Minibinder variants against archaeal ribosomal protein eL14

The starting design is a helical minibinder of 90 residues that sits against a basic patch of eL14, a protein of the archaeal large ribosomal subunit. Every structure and binding effect described here is a computational prediction, with no experimental measurement behind it.

Target sequence: MSMIEVGAVCVKTYGREKGRRCVVIDTIDKNFVLVTGPPEVTGVKRRRANIKHLEPTGEKIDVKKGSSDEEVAQALQKKGQPQPPRKKSRHATSKTEKGHADE

Starting binder: QSLRERLYDEAIDRAQEKVGYYLSDAEDDRLLDLMLAAKSKREAERYIDEYLEVLKEYYRENGYSVPILEKVFKTAKEELRKEGLLPPPQ

The predicted pose of the binder on its target:
Amino acid sequence: MSMIEVGAVCVKTYGREKGRRCVVIDTIDKNFVLVTGPPEVTGVKRRRANIKHLEPTGEKIDVKKGSSDEEVAQALQKKGQPQPPRKKSRHATSKTEKGHADE
Amino acid sequence: QSLRERLYDEAIDRAQEKVGYYLSDAEDDRLLDLMLAAKSKREAERYIDEYLEVLKEYYRENGYSVPILEKVFKTAKEELRKEGLLPPPQ
Repeated sequence: MSMIEVGAVCVKTYGREKGRRCVVIDTIDKNFVLVTGPPEVTGVKRRRANIKHLEPTGEKIDVKKGSSDEEVAQALQKKGQPQPPRKKSRHATSKTEKGHADE
Repeated sequence: QSLRERLYDEAIDRAQEKVGYYLSDAEDDRLLDLMLAAKSKREAERYIDEYLEVLKEYYRENGYSVPILEKVFKTAKEELRKEGLLPPPQ
């Protein structure tokens, strides 16, 4: 099932930009969406993309319809920010179960 | 990407922004390929004109706006001429 909506992160499967990530920023009609990488982040230009040429990653970022390339870049940066330094889990007061839950 | 390829891309991008209509990735790629294959500015313009006629038929068949497509191509040719990449109008 296609999950192509505003904010969806996709991979281009066609053309010069094949293999590059982009973000859906508008739904145009049943066949086309507007996307951007933006180019400075992923190499994908702001352009119409046929839905058949997009593979959704399942990721979504918080952007609004018609967001500027700068706004999209900022939203992508938040997602890609370094994780905080890993703190040792302090379990002195309660043990954190290390799940071998189901496989 | 060569300098010539970049100049073509930028002119076409400016045209799309001015008109407020973005070509599809397939259309953009094909247009670039045609201009890069041309051996003269006159041949590049002919390829652009011929491709527009092909696209107009596709647009009509699928109910897309031919006038906005024509406006993008007209504006793109103007931008390309400003860069010296197409001959002056005859």

The binder's first two helices present acidic side chains to target Lys12, Arg16, Lys45, Arg47 and Arg48. The loop between these helices lies along a target strand, where binder Leu23 and Asp25 form backbone hydrogen bonds with Arg48. Binder Tyr22 rests on target Leu34, Arg46 and Arg47, and binder Tyr64 on target Phe32. Each candidate is made from the current lead, initially this design, and compared with it.

The model says D25I/Y59H greatly weakens the interface. In the current lead, Asp25 forms a salt bridge with target Lys12, and Tyr59 in helix 3 hydrogen-bonds to target Arg48. The candidate has no reliable pose, but isoleucine cannot pair with lysine, and the shorter histidine may not reach the arginine.

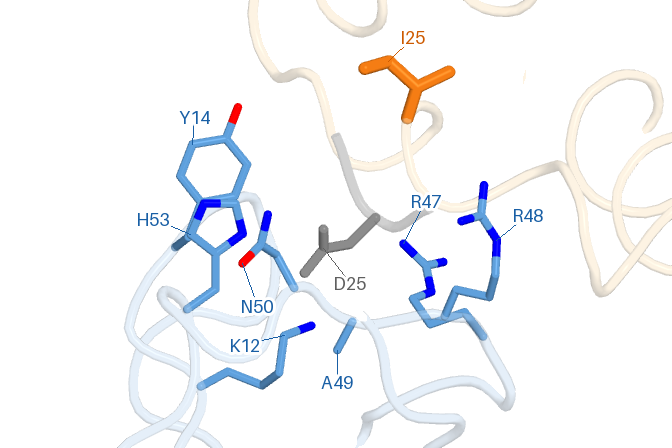
D25I overlaid on the earlier pose, with the old side chain gray, the new one orange and target residues, including Lys12, Arg47 and Arg48, blue. In every panel, a dashed line is a polar contact in that particular model; some don't hold up in repeat predictions, and the text doesn't count them.

If the binder takes on Y22D/Y64Q, its engagement with the target is expected to be impaired. Both loop tyrosines provide packing, Tyr22 around target Leu34 and Tyr64 on target Phe32. The new contacts are uncertain, though smaller polar side chains probably cover these surfaces poorly.

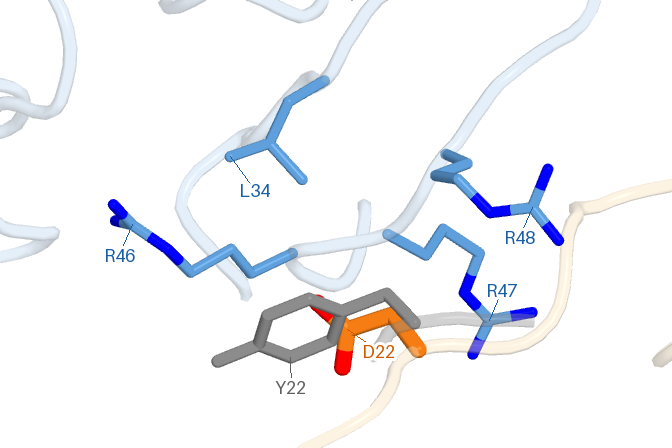
Y22D beside target Leu34, Arg46, Arg47 and Arg48.

S24W/Y64Q likely makes a looser binder than the current lead, by prediction. Binder Ser24 lies in the loop against target Arg48, where tryptophan may be too bulky, and the ring that meets target Phe32 is again removed. With no dependable pose, neither mutation can be singled out.

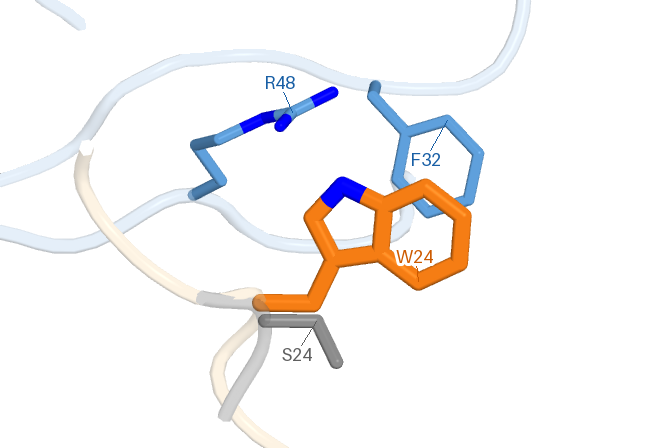
S24W with target Phe32 and Arg48.

Taken as a pair, L23E/S24A appears in the model to disfavor binding. Both loop positions meet target Arg48, Leu23 through its backbone. The candidate cannot be placed reliably, but exchanging leucine for a charged residue might unsettle the loop that positions this backbone.

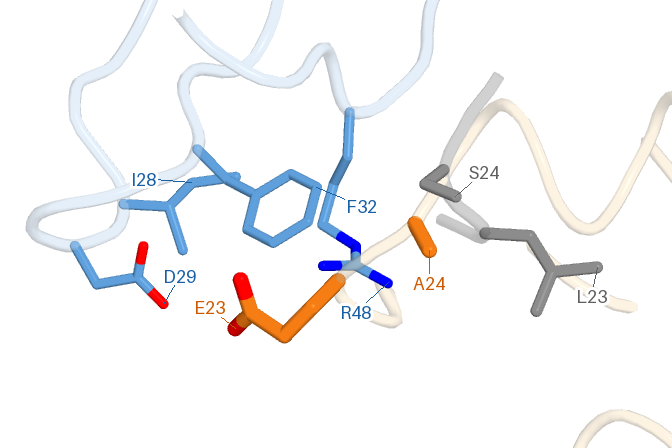
L23E/S24A overlaid on the earlier pose, near target Ile28, Asp29, Phe32 and Arg48.

Against the current lead, Y21D/D28Y is predicted to give a much poorer binder. Binder Tyr21 hydrogen-bonds from the loop to target Arg48, while Asp28 in helix 2 packs and pairs with target Arg47. No clear pose emerges; lost reach at 21 and added bulk at 28 are both plausible causes.

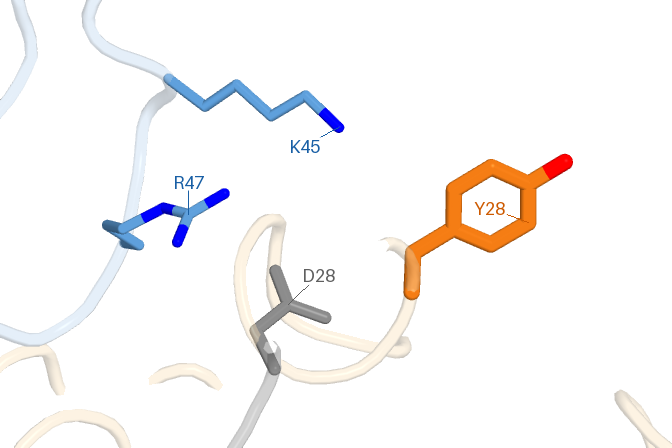
D28Y overlaid on the earlier pose, beside target Lys45 and Arg47.

The model says D9Y/S24Y/E27Q weakens the interface. It removes the charges that link binder Asp9 to target Arg16 and Lys45, and binder Glu27 to target Arg48, while putting a large ring at 24. Reduced attraction or crowding could be responsible, although the bound arrangement is unresolved.

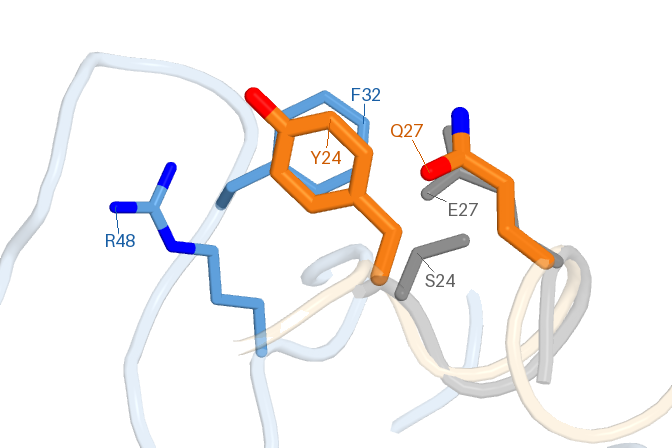
S24Y/E27Q with target Phe32 and Arg48.

If the binder takes on D13I/L32P, its predicted engagement is severely impaired. Binder Asp13 in helix 1 pairs with target Lys45, and Leu32 leans on target Arg16. The new geometry is uncertain, but isoleucine has no charge to offer, and proline probably distorts helix 2.

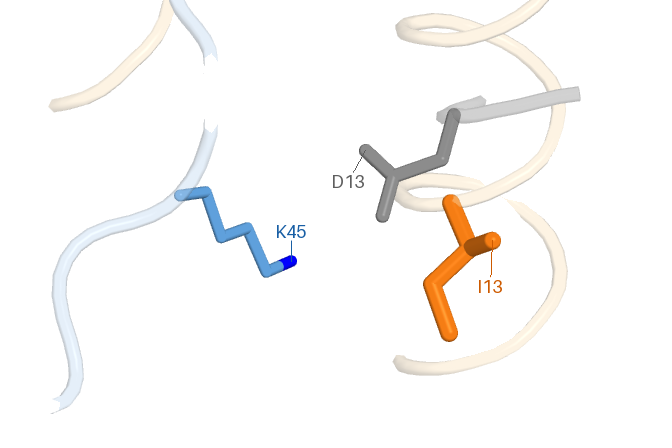
D13I overlaid on the earlier pose, next to target Lys45.

D25L/L32P/Y59F is expected to make a far looser binder, and it yields no trustworthy pose. Leucine removes the polar group facing target Lys12, and phenylalanine lacks the hydroxyl that bonds to target Arg48. Proline may again disrupt the helix beside target Arg16.

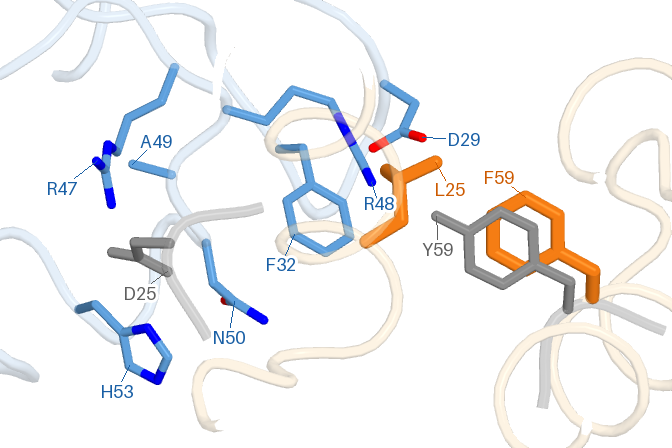
D25L/Y59F overlaid on the earlier pose, with target Phe32, Arg47, Arg48 and His53.

Taken together, D9Q/S24A appears to favor binding strongly in the model, and it becomes the current lead. Binder Gln9 gives up the salt bridges to target Arg16 and Lys45 and only grazes Arg16. Ala24 stays against target Arg48, while binder Asp25 gains packing on target Lys12 and a hydrogen bond to His53. The binder may seat better here, but S24A also appeared in a losing pair, so alanine alone cannot be credited.

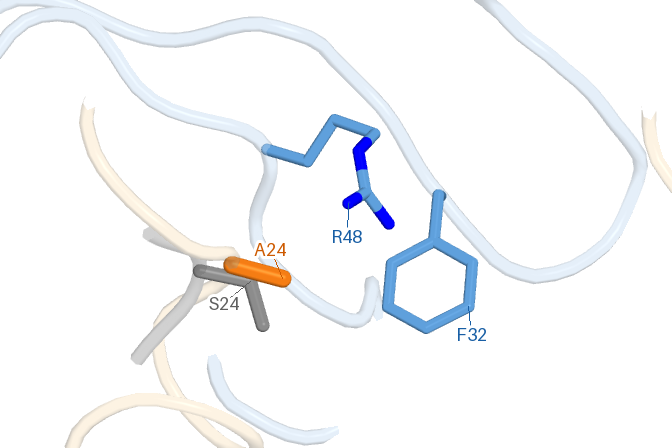
S24A near target Phe32 and Arg48, with the earlier binder overlaid on the candidate's pose.

Against that lead, Q9D/D25S/D28V is predicted to give a better binder, and all three mutations carry forward. The restored Asp9 now pairs with target Lys45 and Arg47. Ser25 keeps the backbone bond to target Arg48, replaces the Lys12 salt bridge with a hydrogen bond, and trades contact with Ala49 and His53 for packing on Arg47. Val28 still rests on target Arg47 without a charge. Helix 1 seems to take over pairing with that arginine, though the individual contributions are not separated.

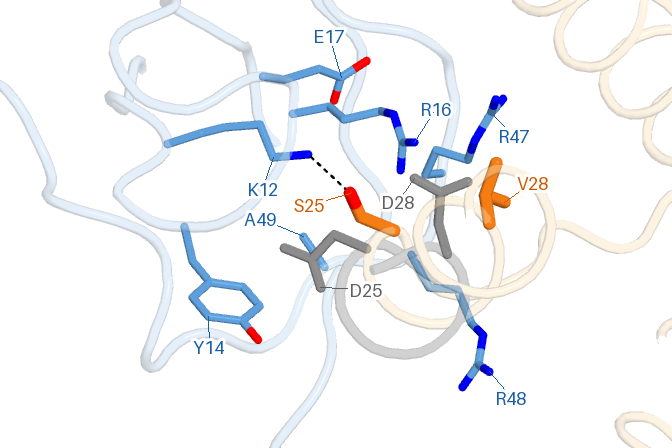
D25S/D28V among target residues including Lys12, Arg16, Arg47 and Arg48.

The model says D13S/A24T sharply weakens the interface. In the current lead, Asp13 forms salt bridges with target Lys45 and Arg47, which serine cannot replace. Branched threonine may also fit against target Arg48 less easily than alanine, but there is no firm pose to confirm either idea.

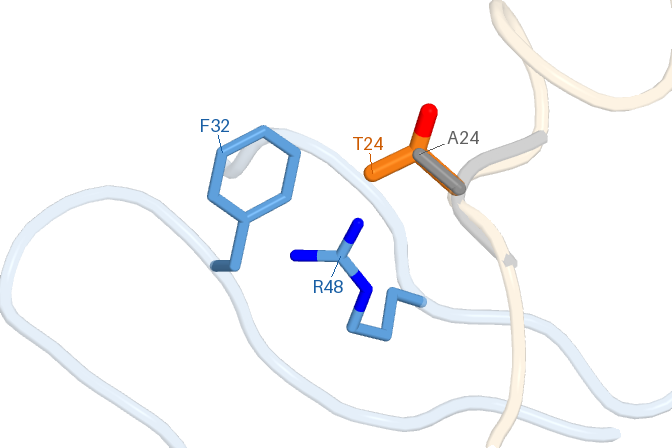
A24T overlaid on the earlier pose, beside target Phe32 and Arg48.

If the binder takes on Q16E/D33Y, its engagement is expected to be greatly impaired. Binder position 16 in helix 1 exchanges a hydrogen bond to the backbone of target Arg46 for a salt bridge with Arg47. In helix 2, Asp33 pairs with target Arg16, whereas Tyr33 makes no lasting contact. The new charge pair apparently fails to offset the losses.

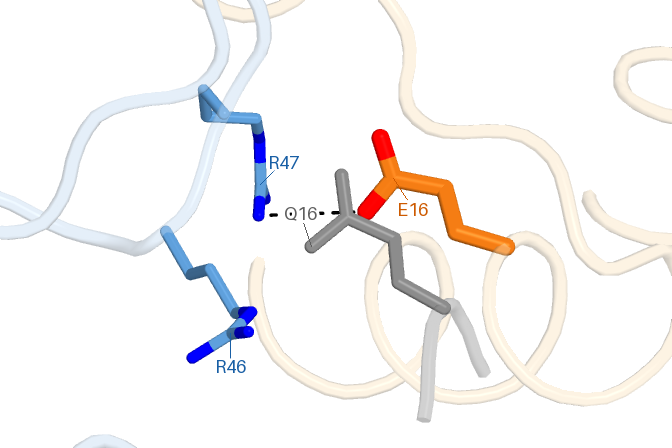
Q16E with target Arg46 and Arg47.

A24D/L36N likely makes a tighter binder, according to the model, and becomes the current lead. Position 24 shifts its packing from target Arg48 to Phe32, and Asn36 in helix 2 only brushes target Arg16, as leucine did. Binder Tyr21 gains packing on Arg48, but binder Glu27 and Tyr59 lose their polar links to it, and Ser25 loses its bond to target Lys12. These contacts do not readily explain the gain.

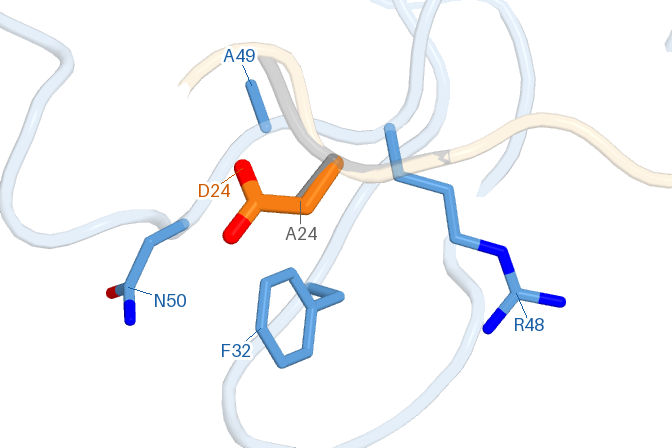
A24D near target Phe32, Arg48, Ala49 and Asn50, with the earlier binder overlaid on the candidate's pose.

Taken as a pair, S2K/Y22Q appears to disfavor modelled binding strongly. Binder position 2 has no persistent target contact before or after. Gln22 retains the packing on target Leu34, Arg46 and Arg47 and the backbone bond to Arg48, and binder Ser25 even regains its bond to target Lys12. The contacts leave the drop unexplained, although a ring may fill this site better.

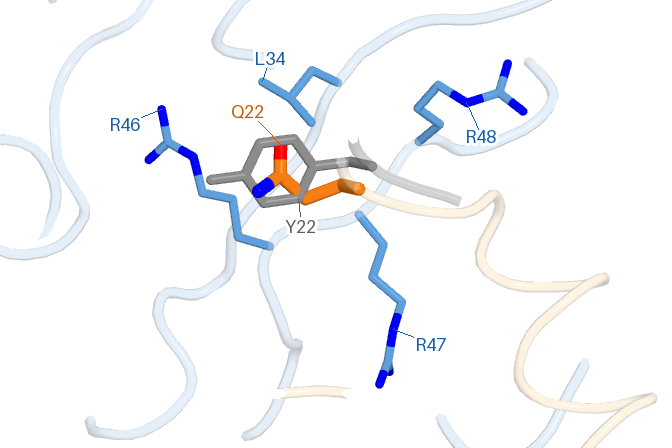
Y22Q against target Leu34, Arg46, Arg47 and Arg48.

Against the current lead, D13I/D29A is predicted to leave a far poorer binder. Binder Asp13 pairs with target Lys45 and Arg47, while binder Asp29 in helix 2 holds target Arg16 through a salt bridge, hydrogen bonds and packing. The candidate's placement is uncertain, but losing these acids plausibly loosens both helices from the target.

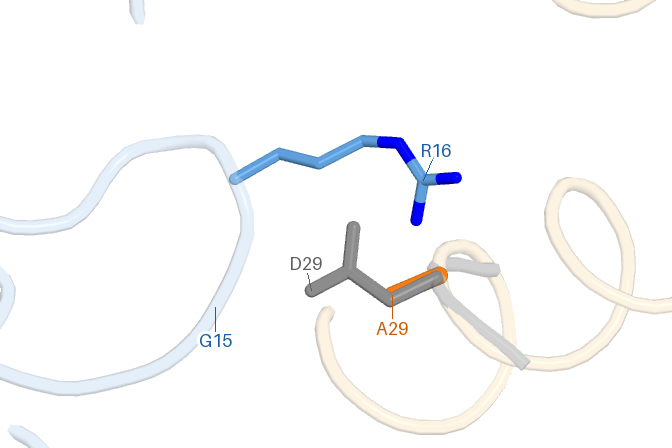
Binder D29A overlaid on the earlier pose, beside target Gly15 and Arg16.

The model says E5F/D9Y/Y22N greatly weakens the interface, leaving no convincing pose. In helix 1, Glu5 pairs with target Arg16, and Asp9 with target Lys45 and Arg47. Aromatic replacements cannot form those salt bridges, and asparagine probably covers less of the surface around target Leu34 than Tyr22 does.

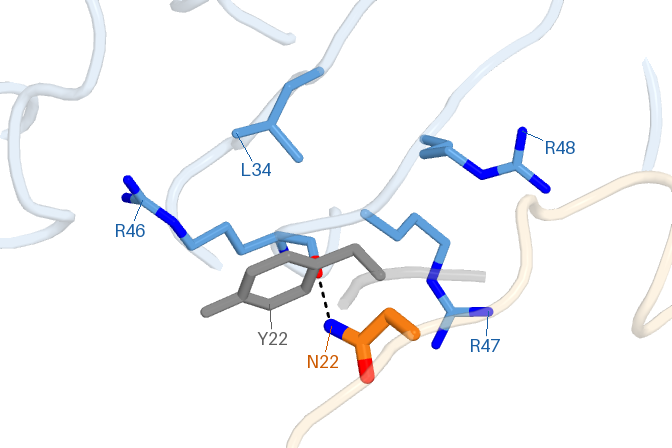
Y22N with target Leu34, Arg46, Arg47 and Arg48.

The best design overall is the A24D/L36N candidate. It differs from the start by S24D/D25S/D28V/L36N, has a confidently modelled interface and is predicted to bind far better.

Final binder: QSLRERLYDEAIDRAQEKVGYYLDSAEVDRLLDLMNAAKSKREAERYIDEYLEVLKEYYRENGYSVPILEKVFKTAKEELRKEGLLPPPQ

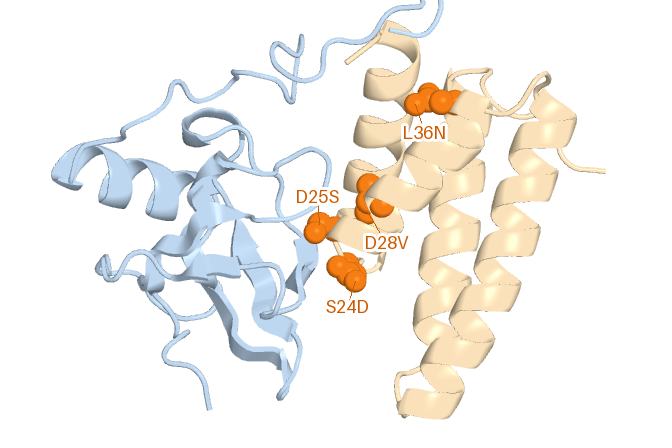
The whole final complex, with the target pale blue, the binder pale orange and side chains that differ from the start as orange spheres.

For this target, the predictions favor acidic helices flanking a loop that follows the target strand. Binder Asp9 and Asp13 pair with target Lys45 and Arg47, while binder Glu5, Asp29 and Asp33 surround target Arg16, with packing from Leu32. The backbone at binder positions 22, 23 and 25 bonds to target Arg48. Tyrosines are favored at 21, 22 and 64, against target Arg48, the Leu34 patch and Phe32 respectively. Compact side chains suit the center: alanine or aspartate at 24, a small polar residue such as serine at 25, and valine at 28, so not every position facing a basic residue needs a charge.

The predictions argue against bulky rings at binder positions 9, 24 or 28, large hydrophobic residues at 25, proline in helix 2, replacing the loop tyrosines, and removing the acids at 13, 29 or 33. Because every candidate combines mutations, these preferences are inferences from the whole series.